# Which substitutions suit an antibody against pullulanase?

An isoleucine stands out from a loop of the target, pullulanase from Bacillales, and meets the heavy chain of an antibody Fv. Beside that loop, strands present a mix of nonpolar and charged side chains.

Target, possibly a single domain: MQIDEYLVEKLVDPTGILTGDRYEFRLYLTLDEDDELYTEEGAGLRVLYKEDGDDKAVVSYHFFDRSTEEVLDFELEEEELELVLEFCKTHLE

Starting Fv: VH: QVQLQESGPGLVKPSQTLSLTCSFSGFSLSTSNSAVGWIRQPSGKGLEWLAHIIWQDNKNYNPSLKSRLTISKDTSKNQVSLKITSVTAADTAVYFCAHNLEYEGTFAYWGQGTLVTVSS VL: DIQMTQSTSSLSASVGDRVTITCRASQSIDHYLNWYQQKPGKAVKLLIYYRVYAASGVPSRFSGSGSGTDYTLTISSLQQEDFATYFCQQAATSHLTFGQGTKLEIK

Structure prediction before any mutation:
Amino acid sequence: MQIDEYLVEKLVDPTGILTGDRYEFRLYLTLDEDDELYTEEGAGLRVLYKEDGDDKAVVSYHFFDRSTEEVLDFELEEEELELVLEFCKTHLE
Amino acid sequence: QVQLQESGPGLVKPSQTLSLTCSFSGFSLSTSNSAVGWIRQPSGKGLEWLAHIIWQDNKNYNPSLKSRLTISKDTSKNQVSLKITSVTAADTAVYFCAHNLEYEGTFAYWGQGTLVTVSS
Amino acid sequence: DIQMTQSTSSLSASVGDRVTITCRASQSIDHYLNWYQQKPGKAVKLLIYYRVYAASGVPSRFSGSGSGTDYTLTISSLQQEDFATYFCQQAATSHLTFGQGTKLEIK
Repeated sequence: MQIDEYLVEKLVDPTGILTGDRYEFRLYLTLDEDDELYTEEGAGLRVLYKEDGDDKAVVSYHFFDRSTEEVLDFELEEEELELVLEFCKTHLE
Repeated sequence: QVQLQESGPGLVKPSQTLSLTCSFSGFSLSTSNSAVGWIRQPSGKGLEWLAHIIWQDNKNYNPSLKSRLTISKDTSKNQVSLKITSVTAADTAVYFCAHNLEYEGTFAYWGQGTLVTVSS
Repeated sequence: DIQMTQSTSSLSASVGDRVTITCRASQSIDHYLNWYQQKPGKAVKLLIYYRVYAASGVPSRFSGSGSGTDYTLTISSLQQEDFATYFCQQAATSHLTFGQGTKLEIK
């Protein structure tokens, strides 16, 4: 799994209910040959990422089809989730 | 497990003050980044947000009802209270409390609700 | 105030159908849109938050979409347990508001 491109947006909290900063990432992926089953057009990953002091976490994520933007019913493996978390930490711009 | 349960008087006379209590477990409003809100539903109708209170004791109220609402917390008892003054028949509803956890303005866990009837 | 309108108050469908429920905001809400499920006698359940994210334990047949003022909840293959009332709710302002609900009934 390789991340080719990304977009990141810091979310504005209009309600002021929770502390910390939240970001939405859109990651555009090149998948390994073994993953070709999911989409020939390529896949993306939406990631809801938060930072609250030292607490840095992926809150939620899902795969999506790059051409239709529809949600795909697949999950990250533990190693892939760690890679995504480290990417989010280092790419806030 | 997060659990919330509402308690209230069941029946209230017009012009009186309605007092509601939300008892919860599975989280703390003294140290965790969370909130408790109150939502009501008149019979056969939609949902109306009333207020919420966060762990830092900040409060938000429905602007159309703000003059009649008071929300407070007792963190030692894991309770949140709502008072509604000067009630009328329009305040007859099922009252829910709910926990906001994952994302701002999002109520992830709800109580079962308690019916309050305002009867002349 | 941001008013949330669910133009369909009641919708009939059969098990296995693809169902869409729509929600319109009176102004743009920038994806700050949640979906809830309510069954009689049961606690309200969060389904979707921030337009697209599924809450914990929500089946993959539920998905959200939309932007600006127009949002949709989709159930890709309706199950017996999905007959309920569905509400949208915006969190784009400090005054949280709900749609009036769409009741999903067995055809």

All structures and binding outcomes here are computed, and none has been measured. Numbering is sequential along each chain. Each mutant is made from, and compared with, the parent, meaning the best design so far.

## 1. Light-chain Y49V and Y50F

Framework Y49 grazes target L48, V59 and S60, while Y50 in CDR-L2 rests against target L11. On a budget reserved for better binders, does Y49V with Y50F qualify?

Prediction: It doesn't; modelled binding goes down. V49 has no steady contact, F50 lies against target L48, and the pose shifts. Either substitution could be responsible.

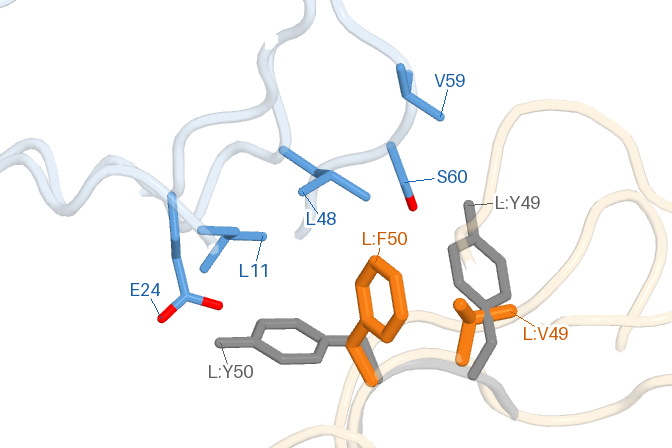
Light-chain Y49V and Y50F, old side chains gray and new ones orange, with target L11, E24, L48, V59 and S60 in blue. Only one of the repeated predictions is pictured each time, with dashes for its possible hydrogen bonds; the text counts only contacts that most of the models share.

## 2. Light-chain Y32V

Y32 in CDR-L1 hydrogen-bonds to the backbone of target V12 and touches P14. Is Y32V an upgrade?

Prediction: No, more of a sidegrade. Valine makes no lasting contact, and heavy-chain E104 loses its salt bridge to target R22. The contacts don't explain why this costs so little.

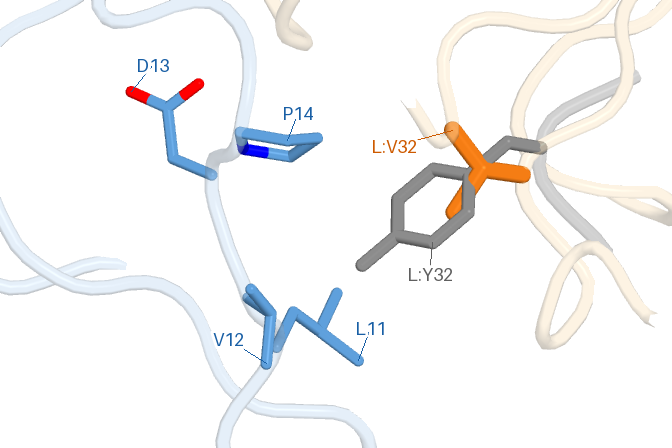
Light-chain Y32V with target L11, V12, D13 and P14.

## 3. Light-chain V52Q

V52 in CDR-L2 sits against target H62. Does V52Q enhance binding?

Prediction: No, it sharply reduces expected binding. The antibody cannot be placed reliably, so any explanation is tentative: a longer, polar side chain may fit poorly here.

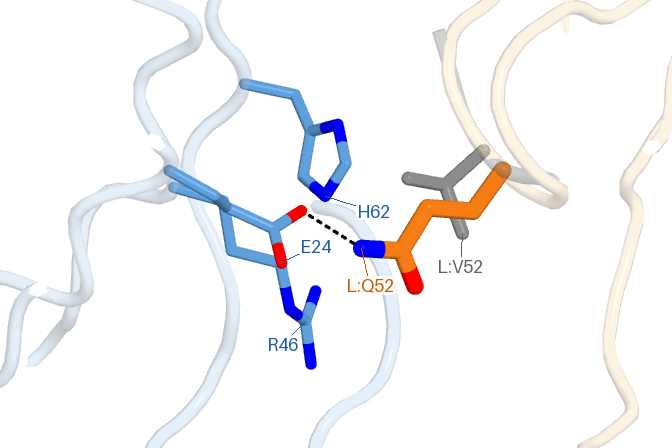
Light-chain V52Q with target E24, R46 and H62.

## 4. Heavy-chain E102P

E102 in CDR-H3 only brushes target L18, R22 and V59. Is the E102P mutant a better binder than the parent?

Prediction: No, they are modelled as on par. Proline just grazes V59, suggesting that neither side chain contributes much.

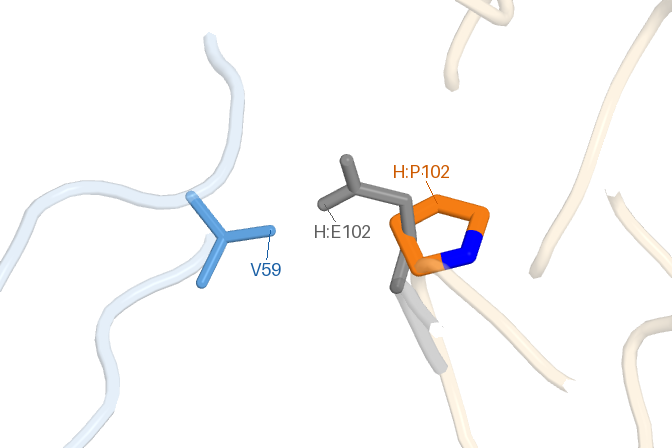
Heavy-chain E102P with target V59.

## 5. Heavy-chain N100P

N100 in CDR-H3 lies against I17, the target's loop isoleucine. Is N100P an upgrade or a downgrade?

Prediction: An upgrade, and it is carried forward. Proline keeps the I17 contact, and light-chain Y50 gains target E24 and L48, though some packing against T19, R22 and P14 goes. A rigid, nonpolar ring plausibly suits isoleucine better than an amide does, and may steady CDR-H3.

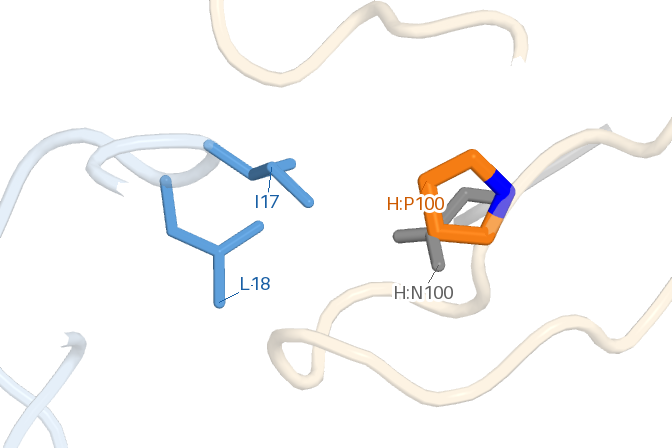
Heavy-chain N100P with target I17 and L18.

## 6. Light-chain Y49R and Y50H

Y49 now contacts target L48, and Y50 spans L11, E24 and L48. Does Y49R with Y50H earn a place in the budget?

Prediction: It doesn't; computed binding falls steeply. Neither new residue holds a contact, and the pose shifts, with new heavy-chain contacts failing to compensate. These more polar side chains probably suit the leucine patch poorly, though their effects cannot be separated.

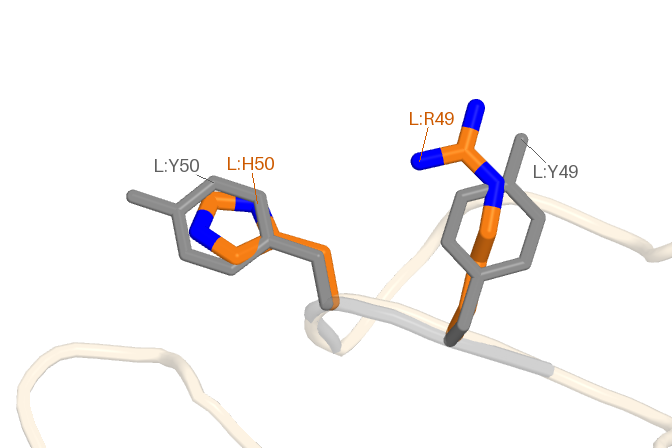
Light-chain Y49R and Y50H, with the old binder laid onto the new pose.

## 7. Light-chain S94L

S94 in CDR-L3 skims target P14 and T15. Is S94L an upgrade?

Prediction: No, a sidegrade. Leucine settles against T15, but that small, polar partner may offer little nonpolar surface to bury.

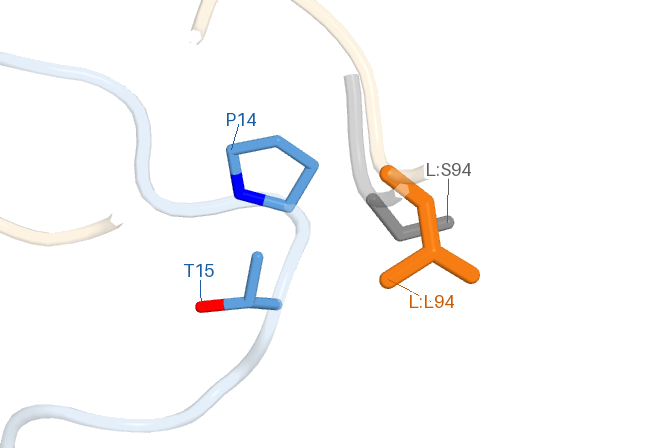
Light-chain S94L with target P14 and T15.

## 8. Light-chain A91I

A91 in CDR-L3 scarcely reaches target P14. Does A91I enhance binding?

Prediction: Yes, it enhances modelled binding and joins the parent. Isoleucine only brushes P14 and T15, so the benefit may be indirect. Light-chain H31 gains a hydrogen bond to target E9, while heavy-chain Y103 meets target K50 and bonds through its backbone to R22. Heavy-chain E104 leaves the like-charged target D13, although light-chain Y50 loses target E24.

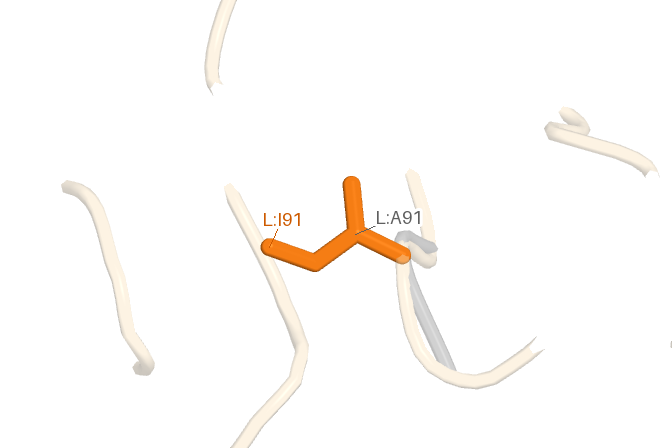
Light-chain A91I in close-up.

## 9. Heavy-chain E104V

E104 in CDR-H3 now rests on target V59. Is the E104V mutant a better binder than the parent?

Prediction: No, it is expected to be poorer. Valine merely grazes target L18 and L48, while light-chain Y49 and Y53 lose target L48 and V47, respectively. The shorter, branched residue may loosen the packing in this parent.

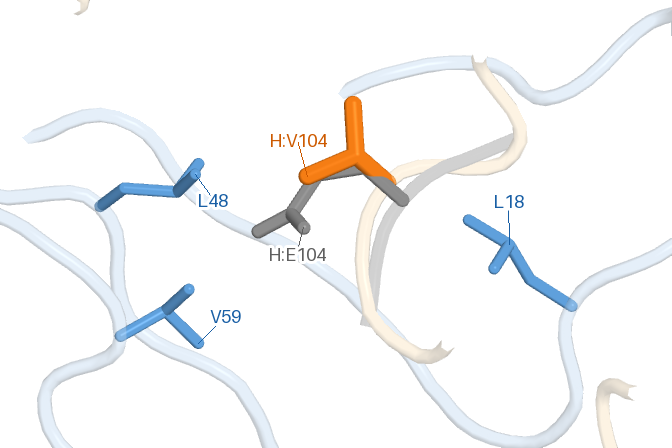
Heavy-chain E104V with target L18, L48 and V59.

## 10. Light-chain A54S

A54 in CDR-L2 makes glancing contact with target S60. Is A54S an upgrade or a downgrade?

Prediction: Neither; a sideways move. Serine finds no steady partner on the target, as might be expected at the interface's edge.

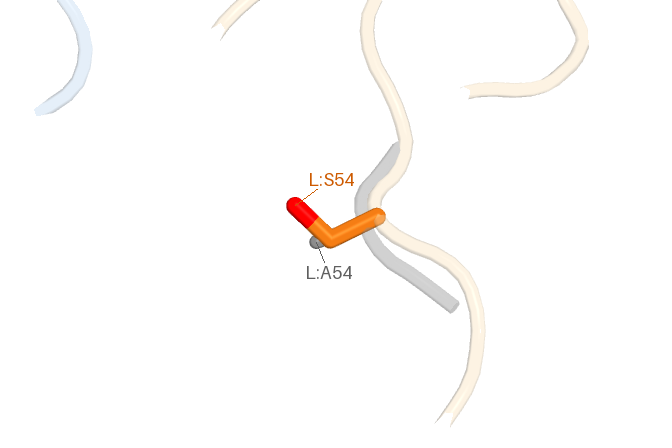
Light-chain A54S in close-up.

## 11. Heavy-chain N60Y

N60 in CDR-H2 hardly touches target T15. If only improvements are worth making, does N60Y qualify?

Prediction: It qualifies; computed binding goes up, and this becomes the parent. Tyrosine lies against target T15 and G16. Glycine leaves the backbone accessible, which probably suits a flat ring.

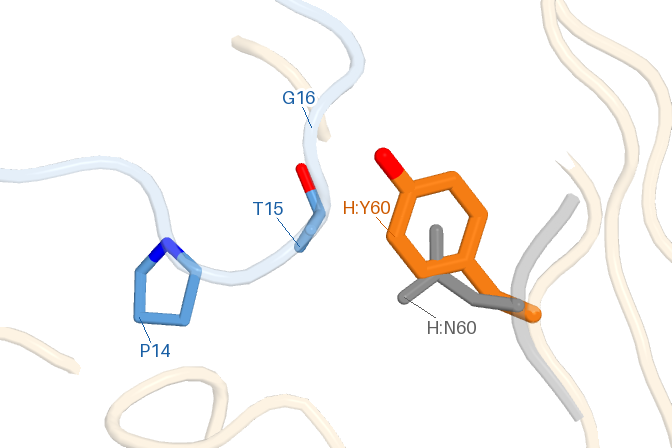
Heavy-chain N60Y with target P14, T15 and G16.

## 12. Heavy-chain Y103D and E104V

In CDR-H3, Y103 leans on target K50 and V59, while E104 now just brushes L18. Is Y103D with E104V an upgrade?

Prediction: Yes, an upgrade, and both are kept. D103 retains the packing, forms salt bridges with target R22 and K50, and hydrogen-bonds through its backbone to R22. V104 grazes target L18, L48 and V59, and light-chain Y49 trades L48 for a hydrogen bond to target S60. Since E104V alone hurts an earlier parent, charge pairing is the likely benefit, but Y103D is not tested alone.

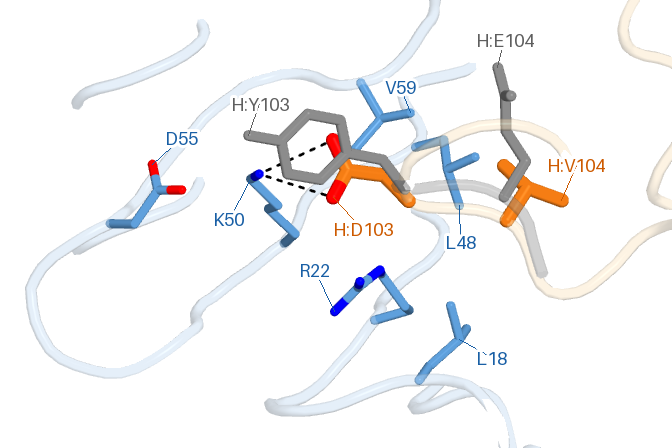
Heavy-chain Y103D and E104V with target L18, R22, L48, K50 and V59.

## 13. Light-chain Y50V

Y50 covers target L11 and L48. Does Y50V enhance binding?

Prediction: No, it reduces expected binding. Valine scarcely reaches L11 and misses L48, and heavy-chain Y60 loses target T15. Valine appears too short to span the leucines.

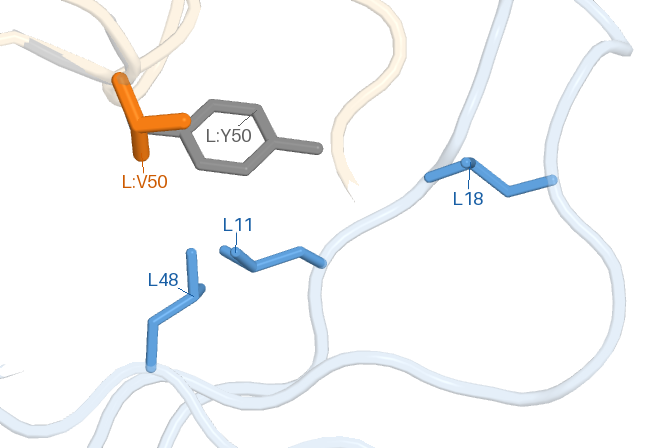
Light-chain Y50V with target L11, L18 and L48.

## 14. Light-chain T93S

T93 in CDR-L3 lightly touches target P14. Is the T93S mutant a better binder than the parent?

Prediction: No, their computed binding is on par. Serine keeps the faint contact, so threonine's methyl group seems dispensable.

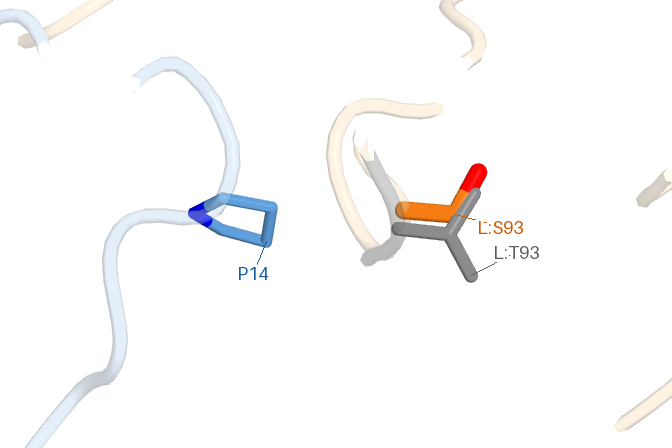
Light-chain T93S with target P14.

## 15. Heavy-chain A35Y

A35 in CDR-H1 nestles against target I17. Is A35Y an upgrade or a downgrade?

Prediction: A large downgrade. Tyrosine still meets I17, but heavy-chain Y60 loses target T15, and gains elsewhere do not compensate. The bulky ring may crowd the pocket around I17, though the contacts alone don't explain so large a drop.

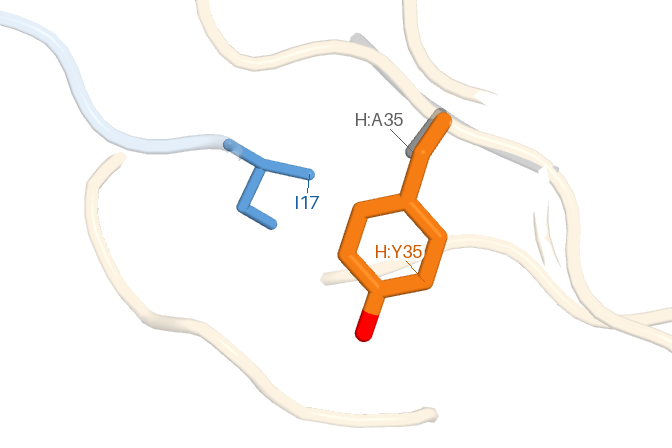
Heavy-chain A35Y with target I17.

## What does this target want from a binder?

The best design is mutant 12, carrying heavy-chain N60Y, N100P, Y103D and E104V with light-chain A91I. It is predicted to bind far better than the start, with a confidently modelled interface.

Final Fv: VH: QVQLQESGPGLVKPSQTLSLTCSFSGFSLSTSNSAVGWIRQPSGKGLEWLAHIIWQDNKYYNPSLKSRLTISKDTSKNQVSLKITSVTAADTAVYFCAHPLEDVGTFAYWGQGTLVTVSS VL: DIQMTQSTSSLSASVGDRVTITCRASQSIDHYLNWYQQKPGKAVKLLIYYRVYAASGVPSRFSGSGSGTDYTLTISSLQQEDFATYFCQQIATSHLTFGQGTKLEIK

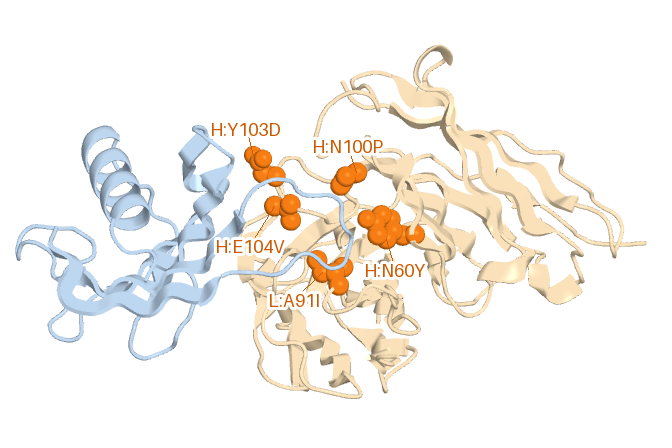
The final complex, target pale blue and binder pale orange, with side chains that differ from the start as orange spheres.

The predictions favor enclosing target I17 with heavy-chain A35, H52, I54 and P100, keeping position 35 small and position 100 compact and nonpolar. They also favor an aromatic ring at heavy-chain 60 over target T15 and G16, and aspartate at heavy-chain 103, tested alongside V104, facing target R22 and K50.

On the light chain, they favor tyrosine at 50 across target L11 and L48, and valine at 52 against target H62. Light-chain H31 and Y53 and heavy-chain N33 add hydrogen bonds, though none is varied.

The changes to avoid, on these predictions, are bulk at heavy-chain 35, a short side chain at light-chain 50, glutamine at light-chain 52, and replacing light-chain Y49 and Y50 together.